Engineer: Which surface of the target does the binder cover? The target is a DUF1877 family protein from Bacillales, and the binder is an 89-residue minibinder.

Target: MGHDISSYNEMGQEIGYIRFTKGDMLAPLFYDLFDANEYYAGVSGTGEVATLPLIQIKKALAAYSKLQAKDFGNKGNQEFLLWQREEMAKFINSCLQTARKEGAVNVFFG

Starting binder: SSFDVNEFIDDLSIKYKRVQKAPGNPMETEAFKKALRNTMLYTYDEVKDYFTPDELAIIQRLADDPTPENFEAYKAVAARARARLAAAQ

Predicted complex (target, then binder):
Amino acid sequence: MGHDISSYNEMGQEIGYIRFTKGDMLAPLFYDLFDANEYYAGVSGTGEVATLPLIQIKKALAAYSKLQAKDFGNKGNQEFLLWQREEMAKFINSCLQTARKEGAVNVFFG
Amino acid sequence: SSFDVNEFIDDLSIKYKRVQKAPGNPMETEAFKKALRNTMLYTYDEVKDYFTPDELAIIQRLADDPTPENFEAYKAVAARARARLAAAQ
Repeated sequence: MGHDISSYNEMGQEIGYIRFTKGDMLAPLFYDLFDANEYYAGVSGTGEVATLPLIQIKKALAAYSKLQAKDFGNKGNQEFLLWQREEMAKFINSCLQTARKEGAVNVFFG
Repeated sequence: SSFDVNEFIDDLSIKYKRVQKAPGNPMETEAFKKALRNTMLYTYDEVKDYFTPDELAIIQRLADDPTPENFEAYKAVAARARARLAAAQ
């Protein structure tokens, strides 16, 4: 139970990883940033790989940058929420670095 | 907030089947194995309350090494756990 989301360059090397536990409200938000709701299966992702072009990664970064503190929730451990927010940014930025060089990234939604 | 044993069993079984059906792409195979391993790792504190130590070892072996032999052993553990849950209702 939980979402294991990983990104890969064209050589198949993992360039990023993020995990959301069951019931984490940030999981639907993260899928929405990538316009990837078709890969959301409830307690996990679908186990499919999406090829996300550079333009879609740029849109995800732009959407992430518009988020306010309230969009990440106000309940629970604040250190964990800040860490998870930073993990989301790291994932998006590593995708962007790779997609600038290679045109796209492959993302596994597990 | 409540842990669901049947949901865990179903999720782990699905993730095992994804490993077995991986299209021979090493990237996808490793991604499926990581998802299976991390499901056990990050749910362990909840899972441990529903299984004996010997049963947990079998589940962990599947998560670490998803072979057909380890899946057969896991299925027996899963069947016993479902039966215990049904008897408690």

Analyst: It covers a patch of strands and the neighboring loops. Binder helix 1 lies along the target's Met1, Lys22 and the loop from Val43 to Thr46, while helix 2 crosses strand residues including Asp4, Tyr8, Tyr17, Arg19, Val49 and Phe108. All structures and outcomes here are computed predictions, untested by experiment.

Engineer: Each trial edits the reference, the best binder so far. What does Arg18→Glu in helix 1 do?

Analyst: It ranks far lower. Arg18 hydrogen-bonds to the backbone of target Gly45 and Thr46 and rests against Thr46 and Gly47. Glutamate cannot donate those bonds, which may explain why no reliable pose emerges.

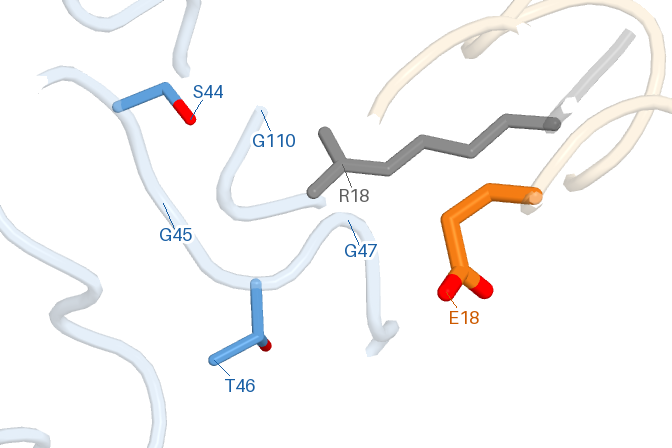
Arg18→Glu near target Gly45, Thr46 and Gly47, with the old side chain gray, the new one orange and target residues blue. In every panel, a dashed line is a polar contact in that particular model; the text goes by what most predictions agree on, which may be fewer bonds.

Engineer: And Phe3→Leu in the opening loop, with Thr43→Gly in helix 2?

Analyst: The predicted effect is strongly negative, leaving the placement uncertain. Phe3 lies against target Met1, which Thr43 only grazes. Lost packing or a looser helix could be responsible, but the edits cannot be separated.

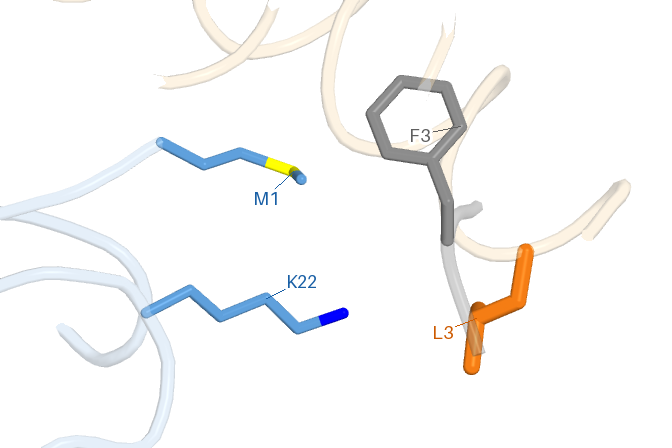
Phe3→Leu, overlaid on the earlier design's pose, near target Met1 and Lys22.

Engineer: What about Phe3→Thr with Lys15→Arg in helix 1?

Analyst: This pair is expected to hurt badly, and its pose is unreliable. Lys15 only brushes the target, around Gly2, Asp4 and Ser44. Both pairs remove Phe3's ring from target Met1, which suggests it matters without isolating it.

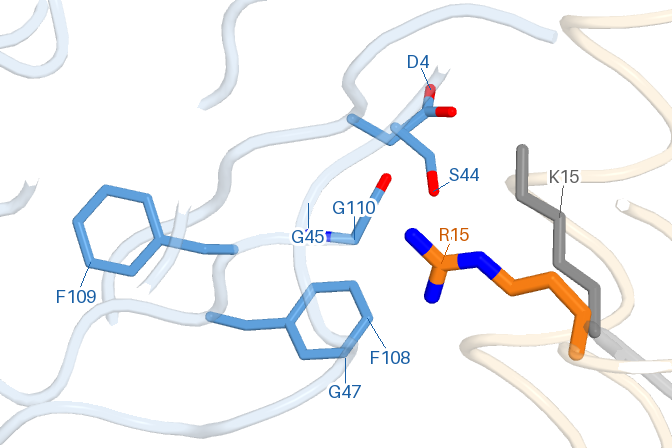
Lys15→Arg, overlaid on the earlier design's pose, near target Asp4, Ser44 and Phe108.

Engineer: How does Thr43→Asn fare alone?

Analyst: It ranks higher and becomes the reference. Where threonine hardly reaches target Met1, asparagine hydrogen-bonds to its backbone. The longer reach of the amide probably makes the difference.

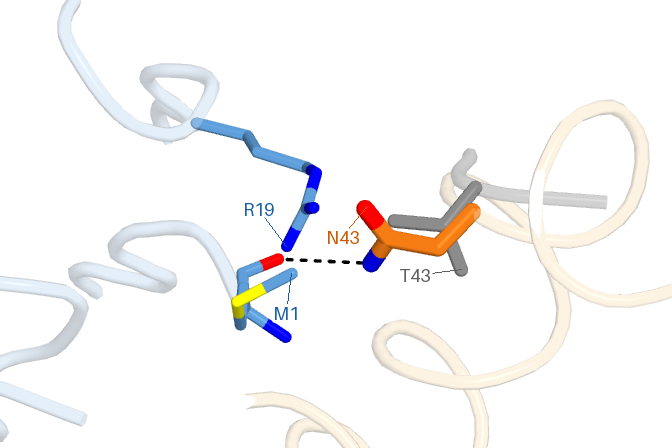
Thr43→Asn near target Met1 and Arg19.

Engineer: Next are Met27→Phe and Thr39→Ser, both in helix 2.

Analyst: Together they are predicted to weaken binding. Phenylalanine keeps methionine's contacts with target Tyr8 and Val49, and serine gains a hydrogen bond to the target's Met1 backbone. However, binder Asp11 loses contact with target Val43, and Arg18 loses its bond to target Gly45. Those losses may outweigh the gain, though neither edit can be singled out.

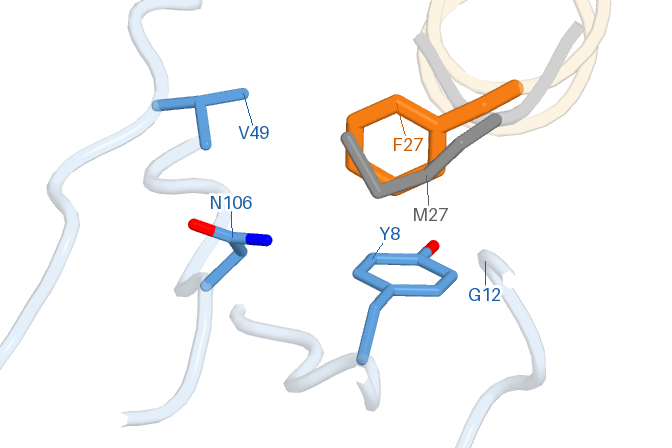
Met27→Phe near target Tyr8, Gly12 and Val49.

Engineer: What happens with Asp11→Asn in helix 1?

Analyst: The ranking is essentially unchanged, so the reference stays. Both residues hydrogen-bond to the target's Met1 backbone and Ser44, and both sit against its Met1 and Val43. The negative charge appears dispensable.

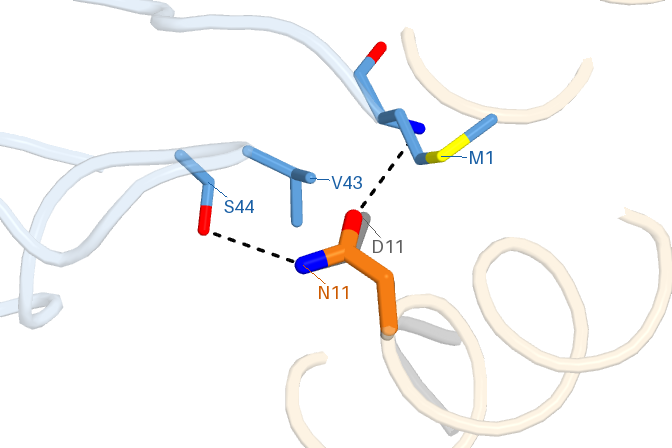
Asp11→Asn near target Met1, Val43 and Ser44.

Engineer: And Lys17→Gly, in the same helix?

Analyst: It ranks far lower, with no dependable pose. Lys17 has no lasting contact with the target, so contacts don't explain this. Glycine may destabilize the helix just beside Arg18.

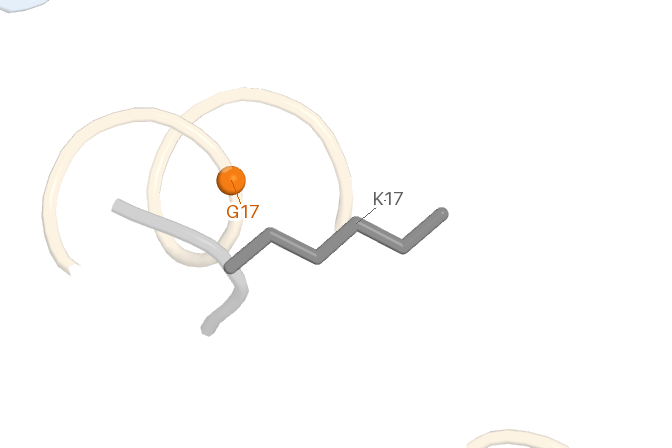
Lys17→Gly, with no target residue close enough to draw.

Engineer: What does Glu7→Arg do, earlier in helix 1?

Analyst: It is predicted to weaken binding sharply. Glu7 forms a salt bridge with target Lys22, whereas the arginine variant finds no convincing placement. Two facing positive charges plausibly repel each other.

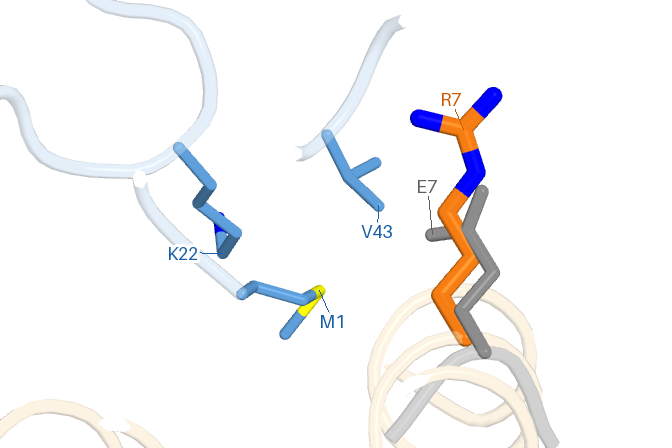
Glu7→Arg near target Met1, Lys22 and Val43.

Engineer: How about Glu28→Tyr in helix 2 with Asp64→Glu in helix 3?

Analyst: The predicted effect is positive, and both edits enter the reference. Glu28 touches target Val49, while tyrosine reaches target Tyr8 as well. Position 64 makes no steady contact either way. A ring on that largely nonpolar patch is the likelier cause, but it is not tested alone.

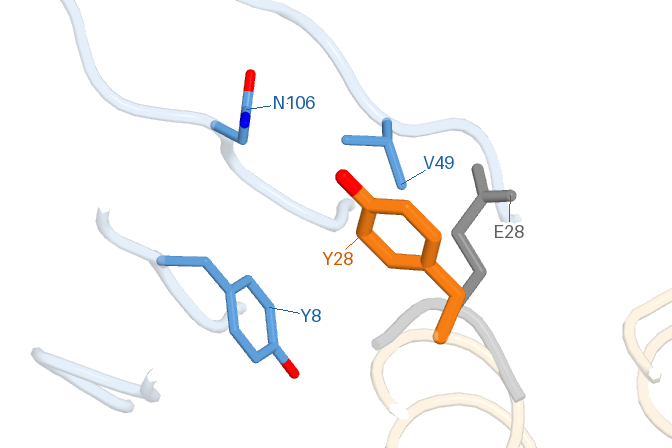
Glu28→Tyr near target Tyr8, Val49 and Asn106.

Engineer: What of Phe8→Tyr in binder helix 1?

Analyst: It ranks about level and is not kept. Either ring just skims target Met1. Binder Asn38 loses its packing against target Asp4, at no evident cost.

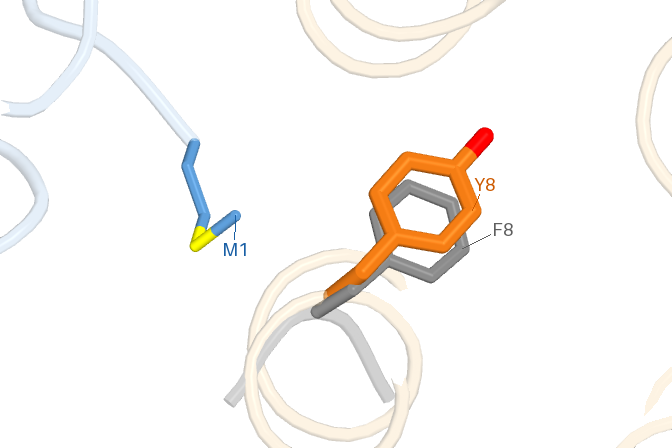
Binder Phe8→Tyr near target Met1.

Engineer: And Phe8→Val?

Analyst: That is expected to hurt greatly. Valine sits more closely against target Met1, and binder Thr39 gains a bond to that residue's backbone. But Asp11 loses its contacts with target Val43 and Ser44, and Lys15 its bond to the target's Gly2 backbone. A large ring here may keep helix 1 in position.

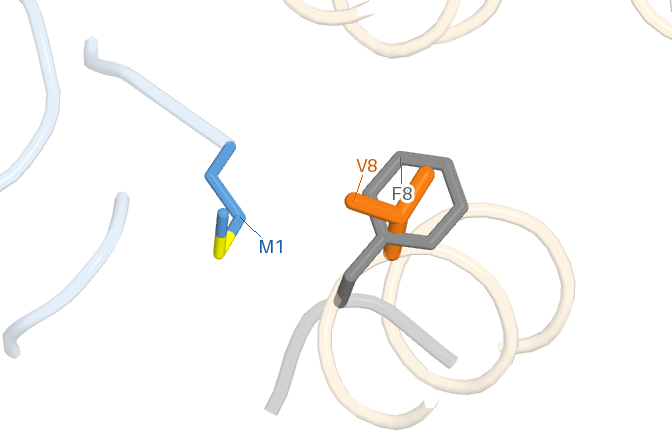
Phe8→Val near target Met1.

Engineer: What does Ala31→Lys do in helix 2?

Analyst: The predicted effect is severely negative. Alanine's methyl group rests on target Phe108, and with lysine no trustworthy pose remains. A long, charged side chain probably cannot fit there.

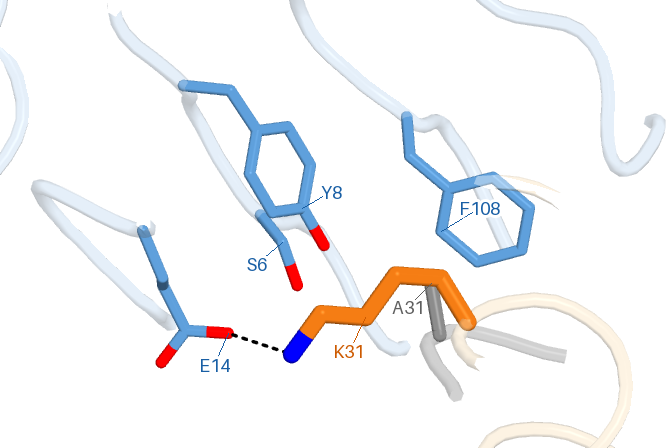
Ala31→Lys near target Ser6, Tyr8, Glu14 and Phe108.

Engineer: Back in helix 1, how does Arg18→Leu do?

Analyst: It ranks far below the reference, without a settled pose. Leucine offers nonpolar surface but cannot hydrogen-bond to the backbone of target Gly45 and Thr46. Together with the glutamate result, this suggests the loop needs a long hydrogen-bond donor.

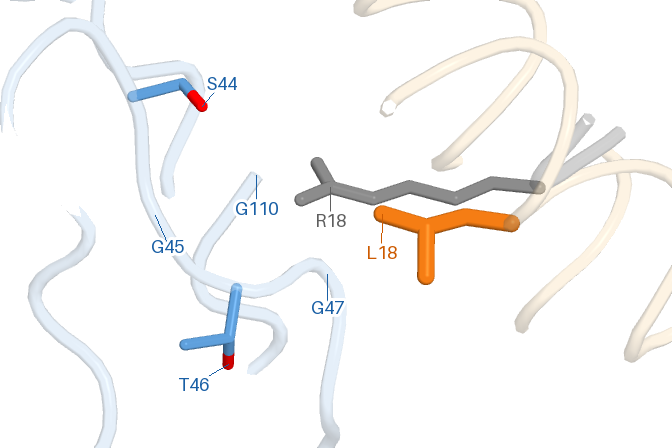
Arg18→Leu near target Gly45, Thr46 and Gly47.

Engineer: And Phe32→Ile in helix 2?

Analyst: It is predicted to strengthen binding and is carried forward. Both side chains lie against target Phe108. Binder Thr39 gains a hydrogen bond to the target's Met1 backbone, while Lys15 loses its bond to target Gly2 and Lys34 its salt bridge with target Glu14. The smaller residue may let the helix settle better, though these mixed changes give no clear explanation.

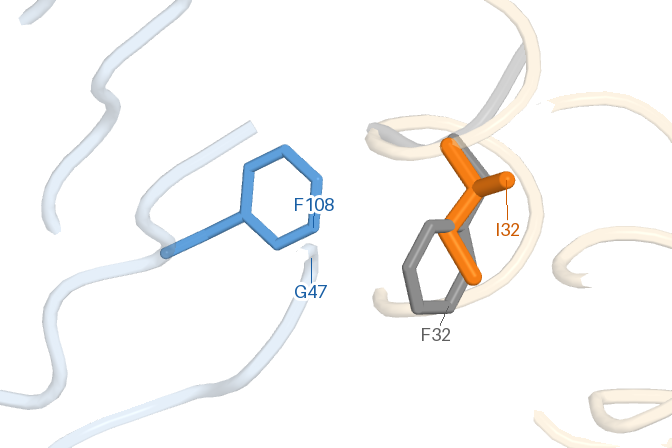
Phe32→Ile near target Gly47 and Phe108.

Engineer: What about Tyr42→Ser, further along that helix?

Analyst: It is expected to hurt. Tyrosine's packing against target Arg19 gives way to a hydrogen bond from serine. Binder Asn38 now touches Arg19 too, and Lys34 regains its bridge to target Glu14. These gains apparently do not replace a broad ring lying against arginine.

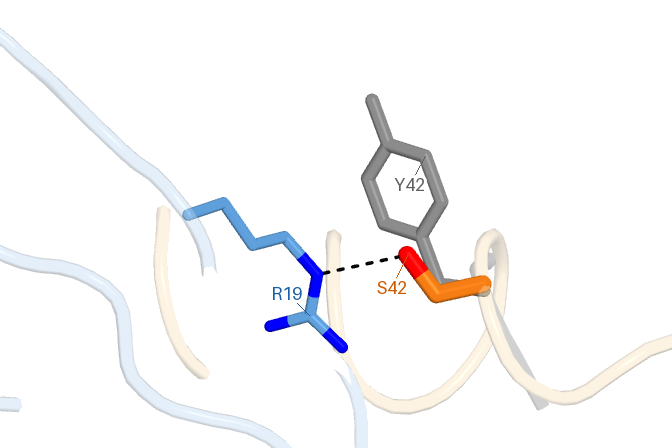
Tyr42→Ser near target Arg19.

Engineer: How does Ala31→Asn compare?

Analyst: It ranks much lower, and the pose becomes uncertain. Asparagine is uncharged and shorter than lysine, yet may still be too large or polar for alanine's place on target Phe108.

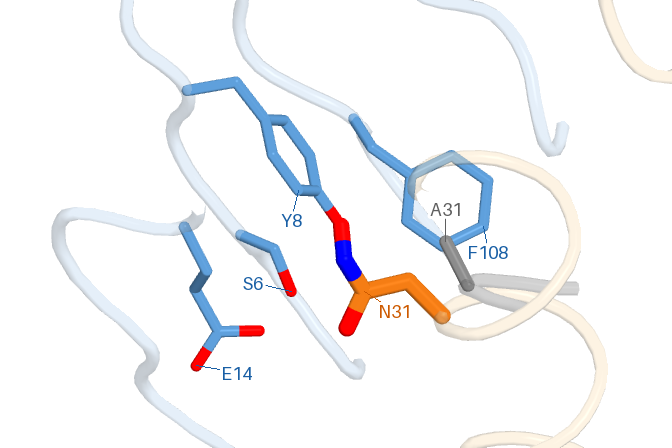
Ala31→Asn near target Ser6, Tyr8 and Phe108.

Engineer: And Glu7→Pro?

Analyst: The predicted effect is roughly neutral, so Glu7 stays. Proline only brushes target Met1 and Val43, but binder Glu46 takes over the salt bridge with target Lys22. Binder Ser2 loses its backbone bond to Lys22, and Phe8 replaces Phe3 against target Met1. These substitute contacts may explain why proline is tolerated where arginine is not.

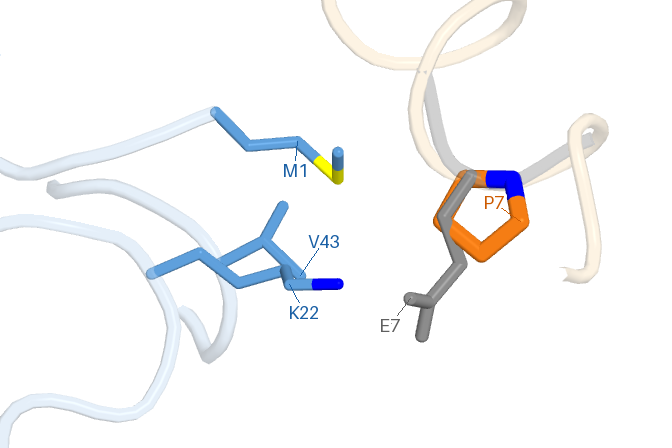
Glu7→Pro near target Met1, Lys22 and Val43.

Engineer: What does Ala31→Leu give?

Analyst: It is predicted to weaken binding greatly, again with no reliable placement. Leucine's chemistry should suit target Phe108. Since charged, polar and nonpolar replacements all lose the pose, size is the likely limit.

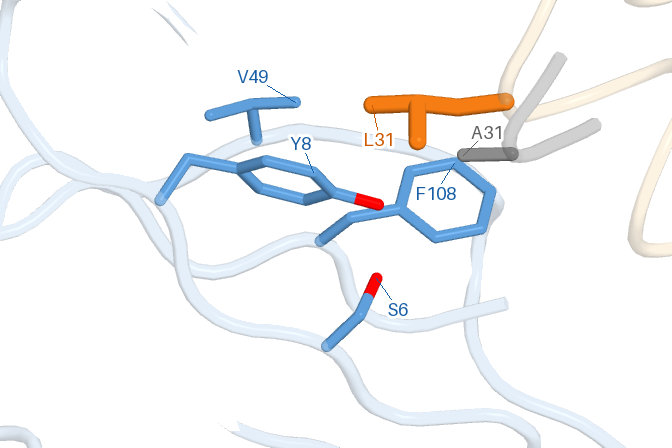
Ala31→Leu near target Tyr8, Val49 and Phe108.

Engineer: And Asp11→Arg?

Analyst: The predicted effect is heavily negative, with no credible pose. Aspartate and asparagine both fit among target Met1, Val43 and Ser44. Arginine's bulk or positive charge probably disrupts that compact set of hydrogen bonds.

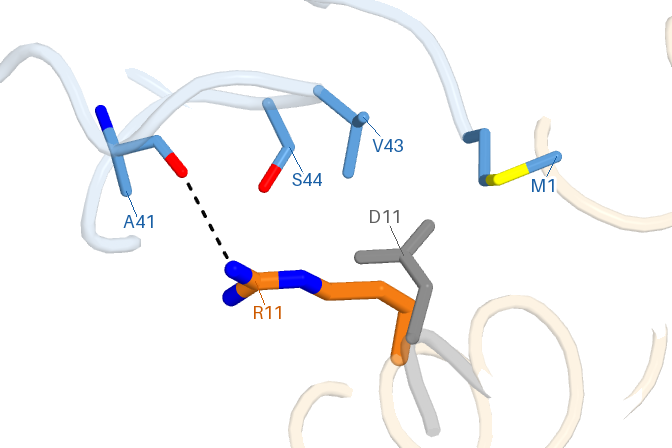
Asp11→Arg near target Met1, Val43 and Ser44.

Engineer: Which design comes out best overall?

Analyst: The one carrying Thr43→Asn, Glu28→Tyr, Asp64→Glu and Phe32→Ile. It ranks far higher than the start, and its interface is predicted with confidence.

Final binder: SSFDVNEFIDDLSIKYKRVQKAPGNPMYTEAIKKALRNTMLYNYDEVKDYFTPDELAIIQRLAEDPTPENFEAYKAVAARARARLAAAQ

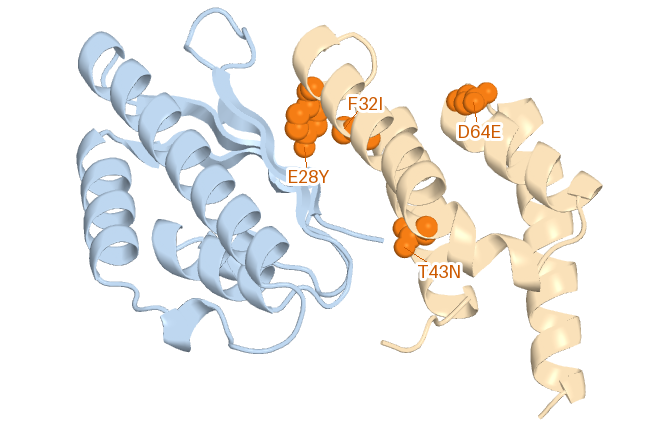
The final complex, with the target pale blue, the binder pale orange and side chains that differ from the start as orange spheres.

Engineer: So what does this target want from a binder?

Analyst: The predictions favor hydrogen bonds to the backbone of its loops. Binder Arg18 supplies them at target Gly45 and Thr46. Target Met1 takes them from binder Thr39, Asn43 and a short polar residue at 11, either aspartate or asparagine. An acidic partner for target Lys22 also seems useful, whether Glu7 or Glu46.

Over the strands, they favor a small Ala31 and an aliphatic Ile32 against target Phe108, and Tyr42 against target Arg19. Binder Met27 and, less certainly, Tyr28 suit the patch around target Tyr8 and Val49, while Asn38 bonds to target Asp4 and Tyr17. An aromatic ring is preferred at binder position 8, and keeping Phe3 is prudent.

The predictions argue against enlarging Ala31, replacing Arg18, placing arginine at binder position 7 or 11, shrinking Phe8 or Tyr42, and putting glycine at 17. An added hydrogen bond is not enough to expect stronger binding if other contacts are lost along the way.